Researcher: The target is sarcosine oxidase subunit gamma from Ruegeria, possibly just one domain of it.

Target sequence: MFDLQKTPACGNTLPARFGDCRATEAEARHITSLAPRNGQRQALSDALREDFGFGLPERGAVHAANGGFVCPFGHAHYLMVSDRSVEQLASFAHMTDQSSAWVTVELVGTSATEILARLAPVDLNPGAFPVNSILQTEVARIHAILIRFGLMEFRIMAPRSMAKSLAREVTRAARNVESRRNVHA

Starting nanobody, numbered sequentially along the chain: QVQLAESGGGLVQAGGSLRLSCAASGRTDLIYAMGWFRQAPGKERDFVAGIKGGEGRTYYADSVKGRFTITRDNYKNTLYLQMDSLKPEDTAVYYCKGIVFSDSSGDDYDVWGQGTLVTVSS

The predicted pose of the binder on its target:
């Protein structure tokens, strides 16, 4: 079922397809900041593993299963994205609802790394930025969380107020990449 | 470059359970999404359930929500459909579908398995 109740943060700019690549605004999700309570980090990780299929990640990593994921977010804090409520975690962590604070752009396809290379000062070689890794970096000069979920599959999480700017810059970069590839065809 | 093979179909009584498998081979690193579709005799192929992205987000047709569960084993490159509380209306050939990134062309493309027959007797 598609969400008829919310205006997309990216407006009419997304979804968009550029040859072998597509950029889309992700569906709205539960997004929760988790700060483990004193002495509760391991218990929080165990509860996450039992309920969602993943424990807390190390720095630079994202853990994902069953449609959700968790990534590091600042010192000793985590950002969790899920399709369902995480209220059962409250005994282990201080939680802050951030569902309205973020937009997520999904970027997938064989051109995805080339598009991102125009937008972010990041070495996108899989050896430097492996699958299931996270970076906090600028994307089109917007402070964002960049996640690699596959060789050709990325998420860009940015402040929701920057959604239209992010979408515009991603589509501009994607058109430029598409144009260069078509000249060689 | 990507091949899909379904298995697990058969005859089962109403109220019963069955588990379908879809083994993917070849360039499985190019698969973005996988799903199950079904086609009853004389009808169009209908969506049943799907799973997409690295985090494995799932989607279900309304007619199967609460009865069917889709899962994916990324180590075995295998998609599963657990079908519980089966009804005669679930009788169909079940197809596995993959959405695959193109290496050289501009578009992703669909790959289909050959199908596996599920018959639910009343």
């Amino acid at each position: 079922m598609f969400d008829l109740q919310k205006t997309p943060a990216c407006g009419n700019t997304l979804p968009a397809r550029f040859g072998d690549c597509r950029a889309t605004e992700a569906e709205a999700r539960h997004i929760t900041s988790l700060a483990p309570r004193n002495g509760q980090r391991q218990a929080l990780s165990d509860a996450l593993r039992e309920d969602f299929g993943f424990g807390l990640p190390e720095r630079g990593a994202v853990h994902a299963a069953n449609g959700g994921f968790v990534c590091p977010f600042g010192h000793a804090h985590y950002l969790m994205v899920s399709d369902r409520s995480v209220e059962q975690l409250a005994s282990f962590a201080h939680m802050t609802d951030q569902s309205s604070a973020w937009v997520t752009v999904e970027l997938v396809g064989t051109s995805a790394t080339e598009i991102l290379a125009r937008l972010a000062p990041v070495d996108l070689n899989p050896g430097a930025f492996p699958v299931n890794s996270i970076l906090q970096t600028e994307v089109a000069r917007i402070h964002a969380i960049l996640i690699r979920f596959g060789l050709m599959e990325f998420r860009i999480m940015a402040p929701r107020s920057m959604a239209k700017s992010l979408a515009r810059e991603v589509t501009r970069a994607a058109r430029n990449v598409e144009s260069r590839r078509n000249v060689h065809a | 470059q990507v091949q899909l093979a379904e298995s697990g179909g058969g005859l089962v009584q109403a109220g019963g359970s069955l588990r379908l498998s879809c083994a993917a081979s070849g360039r499985t690193d190019l698969i973005y999404a996988m799903g199950w579709f079904r086609q009853a005799p004389g009808k169009e192929r209908d969506f049943v359930a799907g799973i997409k992205g690295g985090e494995g987000r799932t989607y279900y047709a309304d007619s199967v929500k609460g009865r069917f569960t889709i899962t994916r084993d990324n180590y075995k490159n295998t998609l599963y459909l657990q079908m519980d509380s089966l009804k005669p209306e679930d009788t169909a050939v079940y197809y596995c579908k993959g959405i695959v990134f193109s290496d050289s062309s501009g578009d992703d493309y669909d790959v289909w398995g050959q199908g596996t027959l599920v018959t639910v007797s009343s």

Modeller: All the structures and binding effects here are computed predictions rather than laboratory measurements.

Researcher: What happens to binding when the nanobody carries Gly54Phe in CDR2?

Modeller: It is predicted to deteriorate sharply. The backbone of Gly54 hydrogen-bonds to target Glu153, whereas the variant has no reliable docked position. A bulky ring may be hard to accommodate so close to the target.

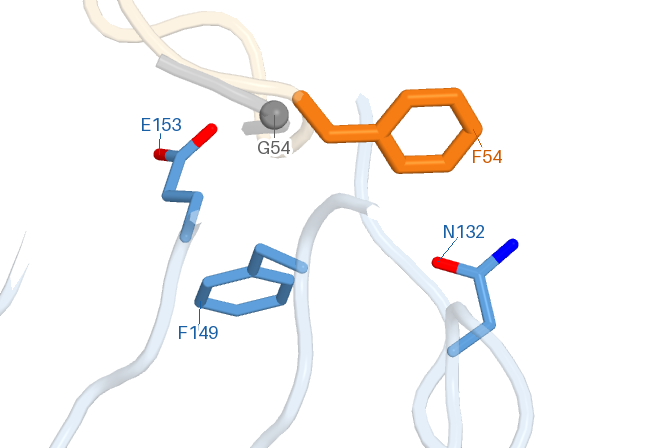
Gly54Phe beside target Asn132, Phe149 and Glu153, with the old side chain in gray, the new one in orange and target residues in blue. The close-ups each come from a single predicted structure, whose polar contacts are dashed; the text goes by what most predictions agree on, which may be fewer bonds.

Researcher: What is your verdict on Gly53Asn, next door: a help, a hindrance or neither?

Modeller: A predicted hindrance. Gly53 only grazes target Glu153 and Arg155, and with asparagine the placement of the nanobody becomes uncertain. The loop may need glycine's small size or backbone freedom, but the contacts don't settle it.

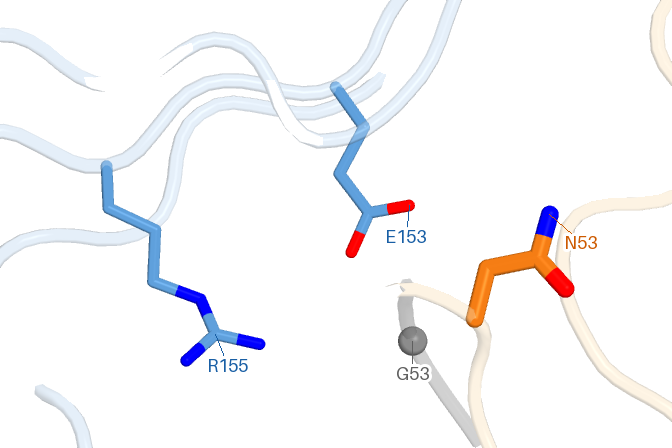
Gly53Asn with target Glu153 and Arg155.

Researcher: Should I worry about combining Phe101Ile, Ser105Thr and Gly106Asp in CDR3?

Modeller: Yes, binding is predicted to worsen. Ile101 keeps phenylalanine's packing against target Val108 and Gly109 but loses Met152. Thr105, like serine, only brushes target Asp20. Asp106 gives up glycine's backbone hydrogen bond to Asp20 for one to target Arg17, and rests against target Gly19. No single change can be assigned the blame.

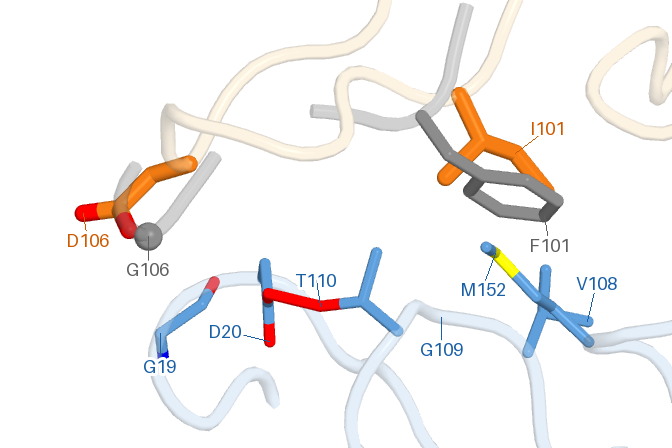
Phe101Ile and Gly106Asp with target Gly19, Asp20, Val108, Gly109 and Met152.

Researcher: Would Asp107Tyr, also in CDR3, be a gain or a loss?

Modeller: Neither, by the predictions. Asp107 forms a salt bridge with target Arg17, while tyrosine lies against Arg17 and Gly19. Either the packing makes up for the lost charge pair or neither matters much. The starting design remains the reference.

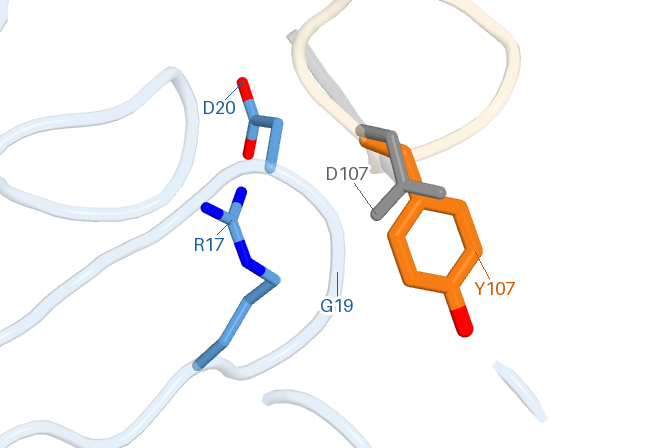
Asp107Tyr with target Arg17, Gly19 and Asp20.

Researcher: How does binding respond to Tyr32Asn in CDR1?

Modeller: It is expected to weaken. Tyr32 hydrogen-bonds to target Glu106 and packs against Val108 and Glu153, while the shorter asparagine hardly reaches target Arg22 and Val108. The binder's Glu55 also loses its backbone bond and packing with target Gly67, so the tyrosine may help seat CDR2 as well.

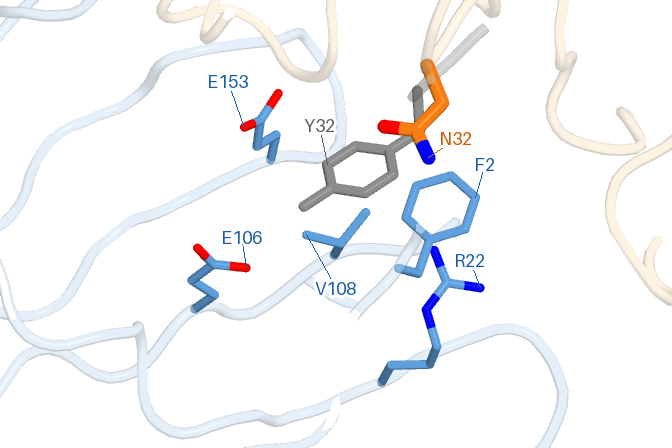
Tyr32Asn with target Arg22, Glu106, Val108 and Glu153.

Researcher: Do Asp29Met and Tyr32Asn in CDR1, together with Arg57Lys in CDR2, help or hinder?

Modeller: They are predicted to hinder, and the docking is too uncertain to describe new contacts. In the reference, Asp29 just skims target Leu151, and Arg57 makes salt bridges with target Glu27 and Asp83. Tyr32Asn is unfavorable alone and could be enough to explain the result, so we learn little about the other two.

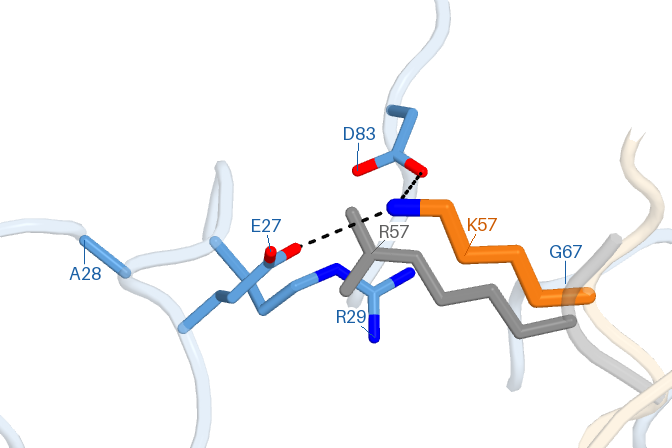
Arg57Lys with target Glu27, Arg29, Gly67 and Asp83.

Researcher: Is there reason to fear that Arg57Trp wrecks binding?

Modeller: No, it is predicted to enhance it. Arginine has those salt bridges but also sits near the positive charge of target Arg29. Tryptophan spreads across target Arg29, Gly67, Gly68, Val81, Ser82 and Asp83. Nearby, the binder's Tyr59 gains hydrogen bonds to target Glu27 and Arg29. Its Glu55 picks up packing against target Phe69, while losing its Arg29 salt bridge and Gly67 packing.

A broad, neutral ring probably suits this patch because glycines leave the backbone exposed for packing and the repulsion from Arg29 disappears. This variant becomes the reference.

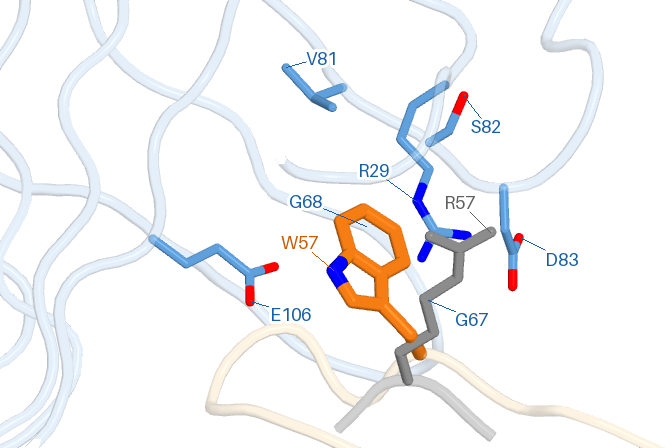
Arg57Trp with target Arg29, Gly67, Gly68, Val81, Ser82 and Asp83.

Researcher: Do we gain or lose with Lys52Arg in CDR2?

Modeller: The predictions show a gain. Lysine makes only glancing contact with target Glu27, whereas arginine forms a salt bridge with target Glu106. It also comes near the like charges of target Arg29 and Arg155, but its longer reach and broad guanidinium group seem to make the trade worthwhile. The reference now carries Arg52 and Trp57.

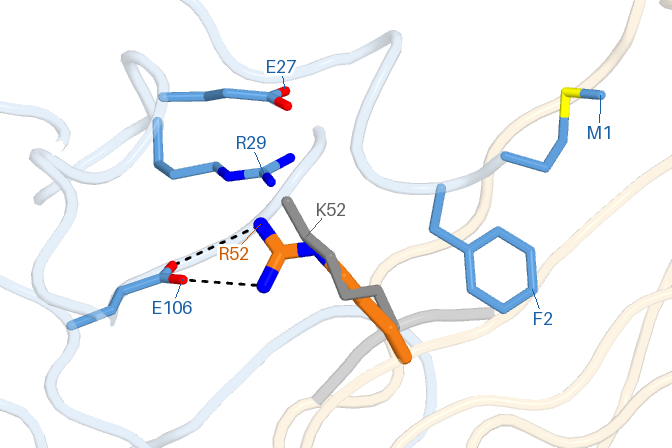
Lys52Arg with target Glu27, Arg29 and Glu106.

Researcher: What do Leu30Trp and Tyr32Arg in CDR1, plus Gly56His in CDR2, do to binding?

Modeller: Predicted binding declines. Trp30 packs against target Thr110 and Met152, where leucine only grazes Met152. His56 keeps the backbone bond to target Gly67 and adds contact with Ala65. Arg32, however, loses tyrosine's packing against target Val108 and Glu153 and brings a positive charge near target Arg22. That is a plausible cause, though this variant doesn't isolate it.

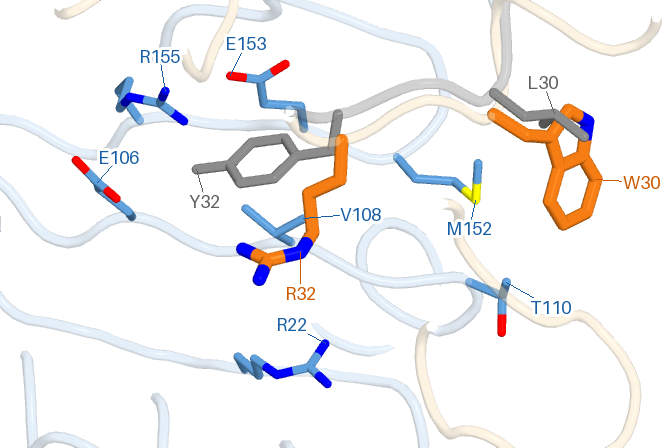
Tyr32Arg and Leu30Trp with target Arg22, Val108, Thr110, Met152 and Glu153.

Researcher: How would you judge Trp57Arg, restoring the original residue now that Arg52 is present?

Modeller: A large hindrance in the predictions. Arginine forms salt bridges with target Glu27 and Glu106, but it again sits near the charge of target Arg29 and lacks tryptophan's packing against Gly68, Ser82 and Asp83. The binder's Glu55 regains its Arg29 salt bridge and Gly67 packing, yet loses a backbone bond to target Gly68 and its contact with Phe69. Added charge pairs apparently cannot replace the ring's fit, so Trp57 stays.

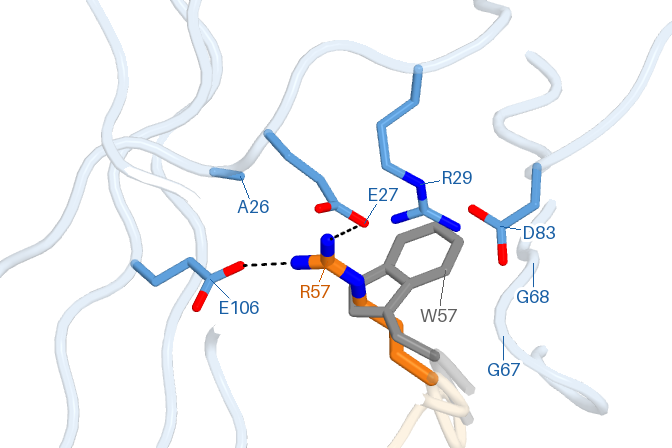
Trp57Arg with target Glu27, Arg29, Gly67, Gly68, Asp83 and Glu106.

Researcher: Should I be concerned about Gly54Ala in CDR2 with Ile99Glu and Phe101Ile in CDR3?

Modeller: No, binding is expected to improve. Ala54 keeps the backbone bond to target Glu153 and adds packing against target Phe149. Position 99 makes no lasting contact before or after, and Ile101 covers target Val108, Gly109 and Met152, as phenylalanine does. The binder's Arg52 is also no longer close to target Arg155.

A methyl group filling a small gap is an appealing explanation, but the credit belongs to the set. All three changes join the reference.

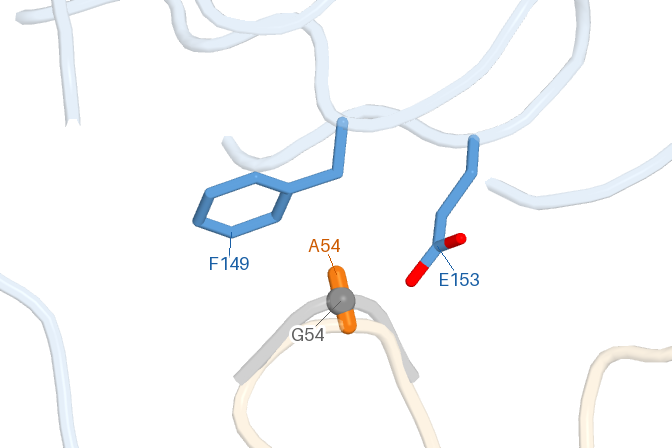
Gly54Ala with target Phe149 and Glu153.

Researcher: Is Glu55Gly, in CDR2, a gain or a loss?

Modeller: A large predicted loss. Glu55 forms a salt bridge with target Arg155 and packs against Phe69 and Phe149, while its backbone hydrogen-bonds to the target's loop at Asn66, Gly67 and Gly68. With glycine, no dependable binding arrangement emerges. Although target Glu106 and Glu153 are close by with the same charge, the glutamate appears to be an anchor, and glycine may also leave the loop too flexible.

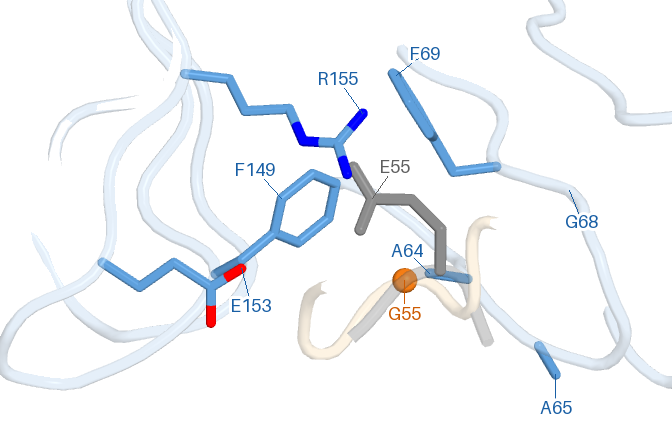
Glu55Gly with target Gly68, Phe69, Phe149, Glu153 and Arg155.

Researcher: What happens with Ile101Tyr, Ser105Lys and Asp108Thr together in CDR3?

Modeller: Modelled binding deteriorates. Tyr101 retains target Val108 and Met152 but loses Gly109. Lys105 has no stable contact, where serine brushes target Asp20. Thr108 exchanges aspartate's salt bridge with target Arg22 for a hydrogen bond to Arg17, and the binder's Ala33 gains contact with target Phe2. The missing salt bridge may matter, but its effect can't be separated from the rest.

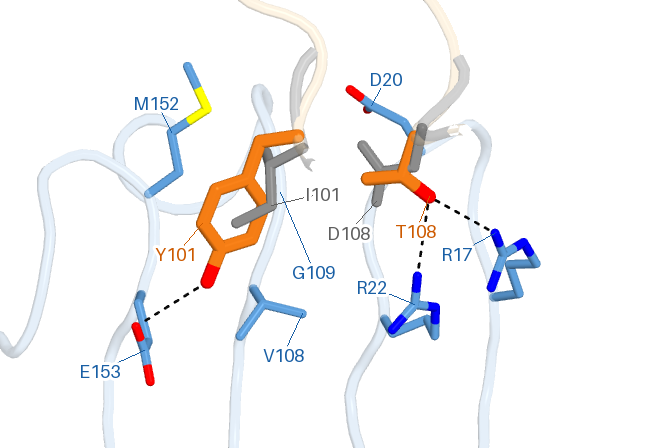
Ile101Tyr and Asp108Thr with target Arg17, Arg22, Val108, Gly109 and Met152.

Researcher: And your verdict on Ala54Tyr in CDR2?

Modeller: A hindrance, according to the predictions. Tyrosine keeps alanine's contacts with target Phe149 and Glu153, packs against target Ala64 and Asn132, and hydrogen-bonds to Asn132. The binder's Asp108 also gains contact with target Arg17. However, the neighboring Glu55 loses its backbone bond to target Gly68. As Gly54Phe also suggests, a large ring here may disturb the seating of CDR2, even when it makes contacts of its own.

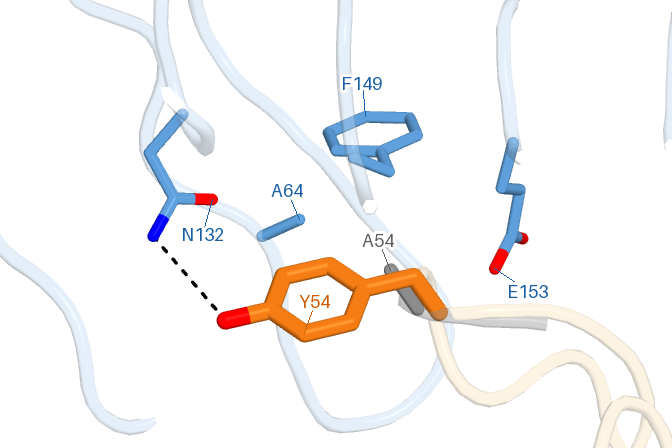
Ala54Tyr with target Ala64, Asn132, Phe149 and Glu153.

Researcher: Could Asp107Tyr damage binding in the current reference?

Modeller: It seems to leave predicted binding about where it is. Asp107 now only skirts target Asp20. Tyrosine rests against target Gly19, while the binder's Ile101 loses contact with target Met152. With a level result in both backgrounds, position 107 looks peripheral, and the reference keeps aspartate.

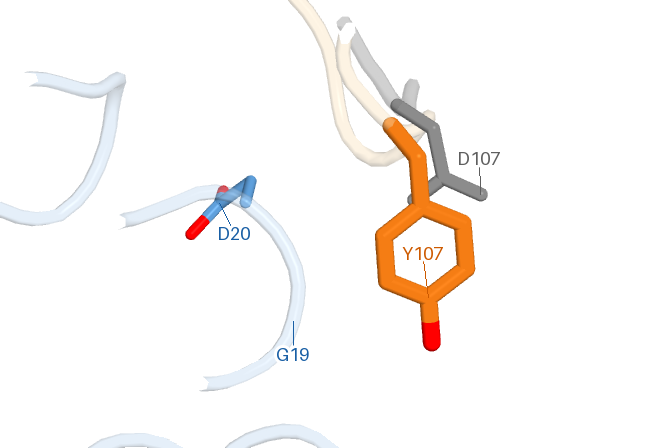
Asp107Tyr with target Gly19 and Asp20.

Researcher: Would Tyr32Phe in CDR1 gain or lose us anything?

Modeller: Neither, as far as the predictions show. Removing the hydroxyl costs the hydrogen bond to target Glu106, but the ring still packs against target Val108 and Glu153 and adds Arg22. The binder's Arg52 now lies near target Arg22 instead of Arg29. Set beside Tyr32Asn, this suggests that the ring matters more than the hydroxyl. The reference retains Tyr32.

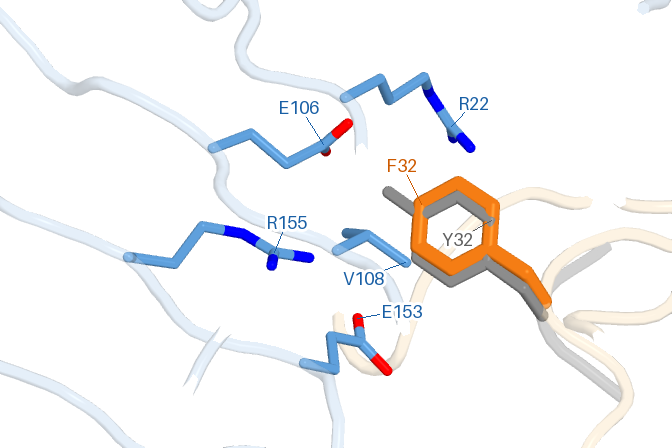
Tyr32Phe with target Arg22, Glu106, Val108 and Glu153.

Researcher: Which design comes out best overall?

Modeller: The one carrying Lys52Arg, Gly54Ala, Arg57Trp, Ile99Glu and Phe101Ile. It is predicted to bind far better than the starting nanobody, and its interface is modelled with confidence.

Its sequence is: QVQLAESGGGLVQAGGSLRLSCAASGRTDLIYAMGWFRQAPGKERDFVAGIRGAEGWTYYADSVKGRFTITRDNYKNTLYLQMDSLKPEDTAVYYCKGEVISDSSGDDYDVWGQGTLVTVSS

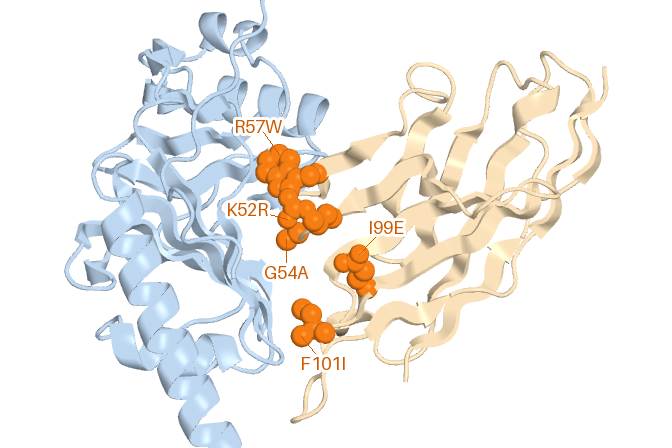
The whole final complex, with the target in pale blue, the binder in pale orange and side chains that differ from the start as orange spheres.

Researcher: So what does this target want from a binder?

Modeller: The predictions favor an interface centered on CDR2. Binder position 57 does best with tryptophan, lying across the target's Gly67 and Gly68 and reaching Ser82 and Asp83. Position 55 favors glutamate, paired with target Arg155 while its backbone bonds to the target's loop. Arginine at 52 reaches target Glu106, and Tyr59 hydrogen-bonds to target Glu27 and Arg29. Small residues suit the positions between: glycine at 53, and alanine or glycine at 54.

Outside CDR2, the predictions favor an aromatic ring at 32, either tyrosine or phenylalanine, against target Val108 and Glu153. The best design also has a hydrophobic side chain at 101 covering target Val108, Gly109 and Met152, and aspartate at 108 paired with target Arg22, although neither position is varied alone. Position 107 accepts aspartate or tyrosine.

The computed results argue against bulky rings at 54, asparagine at 53 or 32, glycine at 55 and arginine at 57. Extra contacts or salt bridges appear to be a poor bargain when they disturb the fit of CDR2 against the target's loop.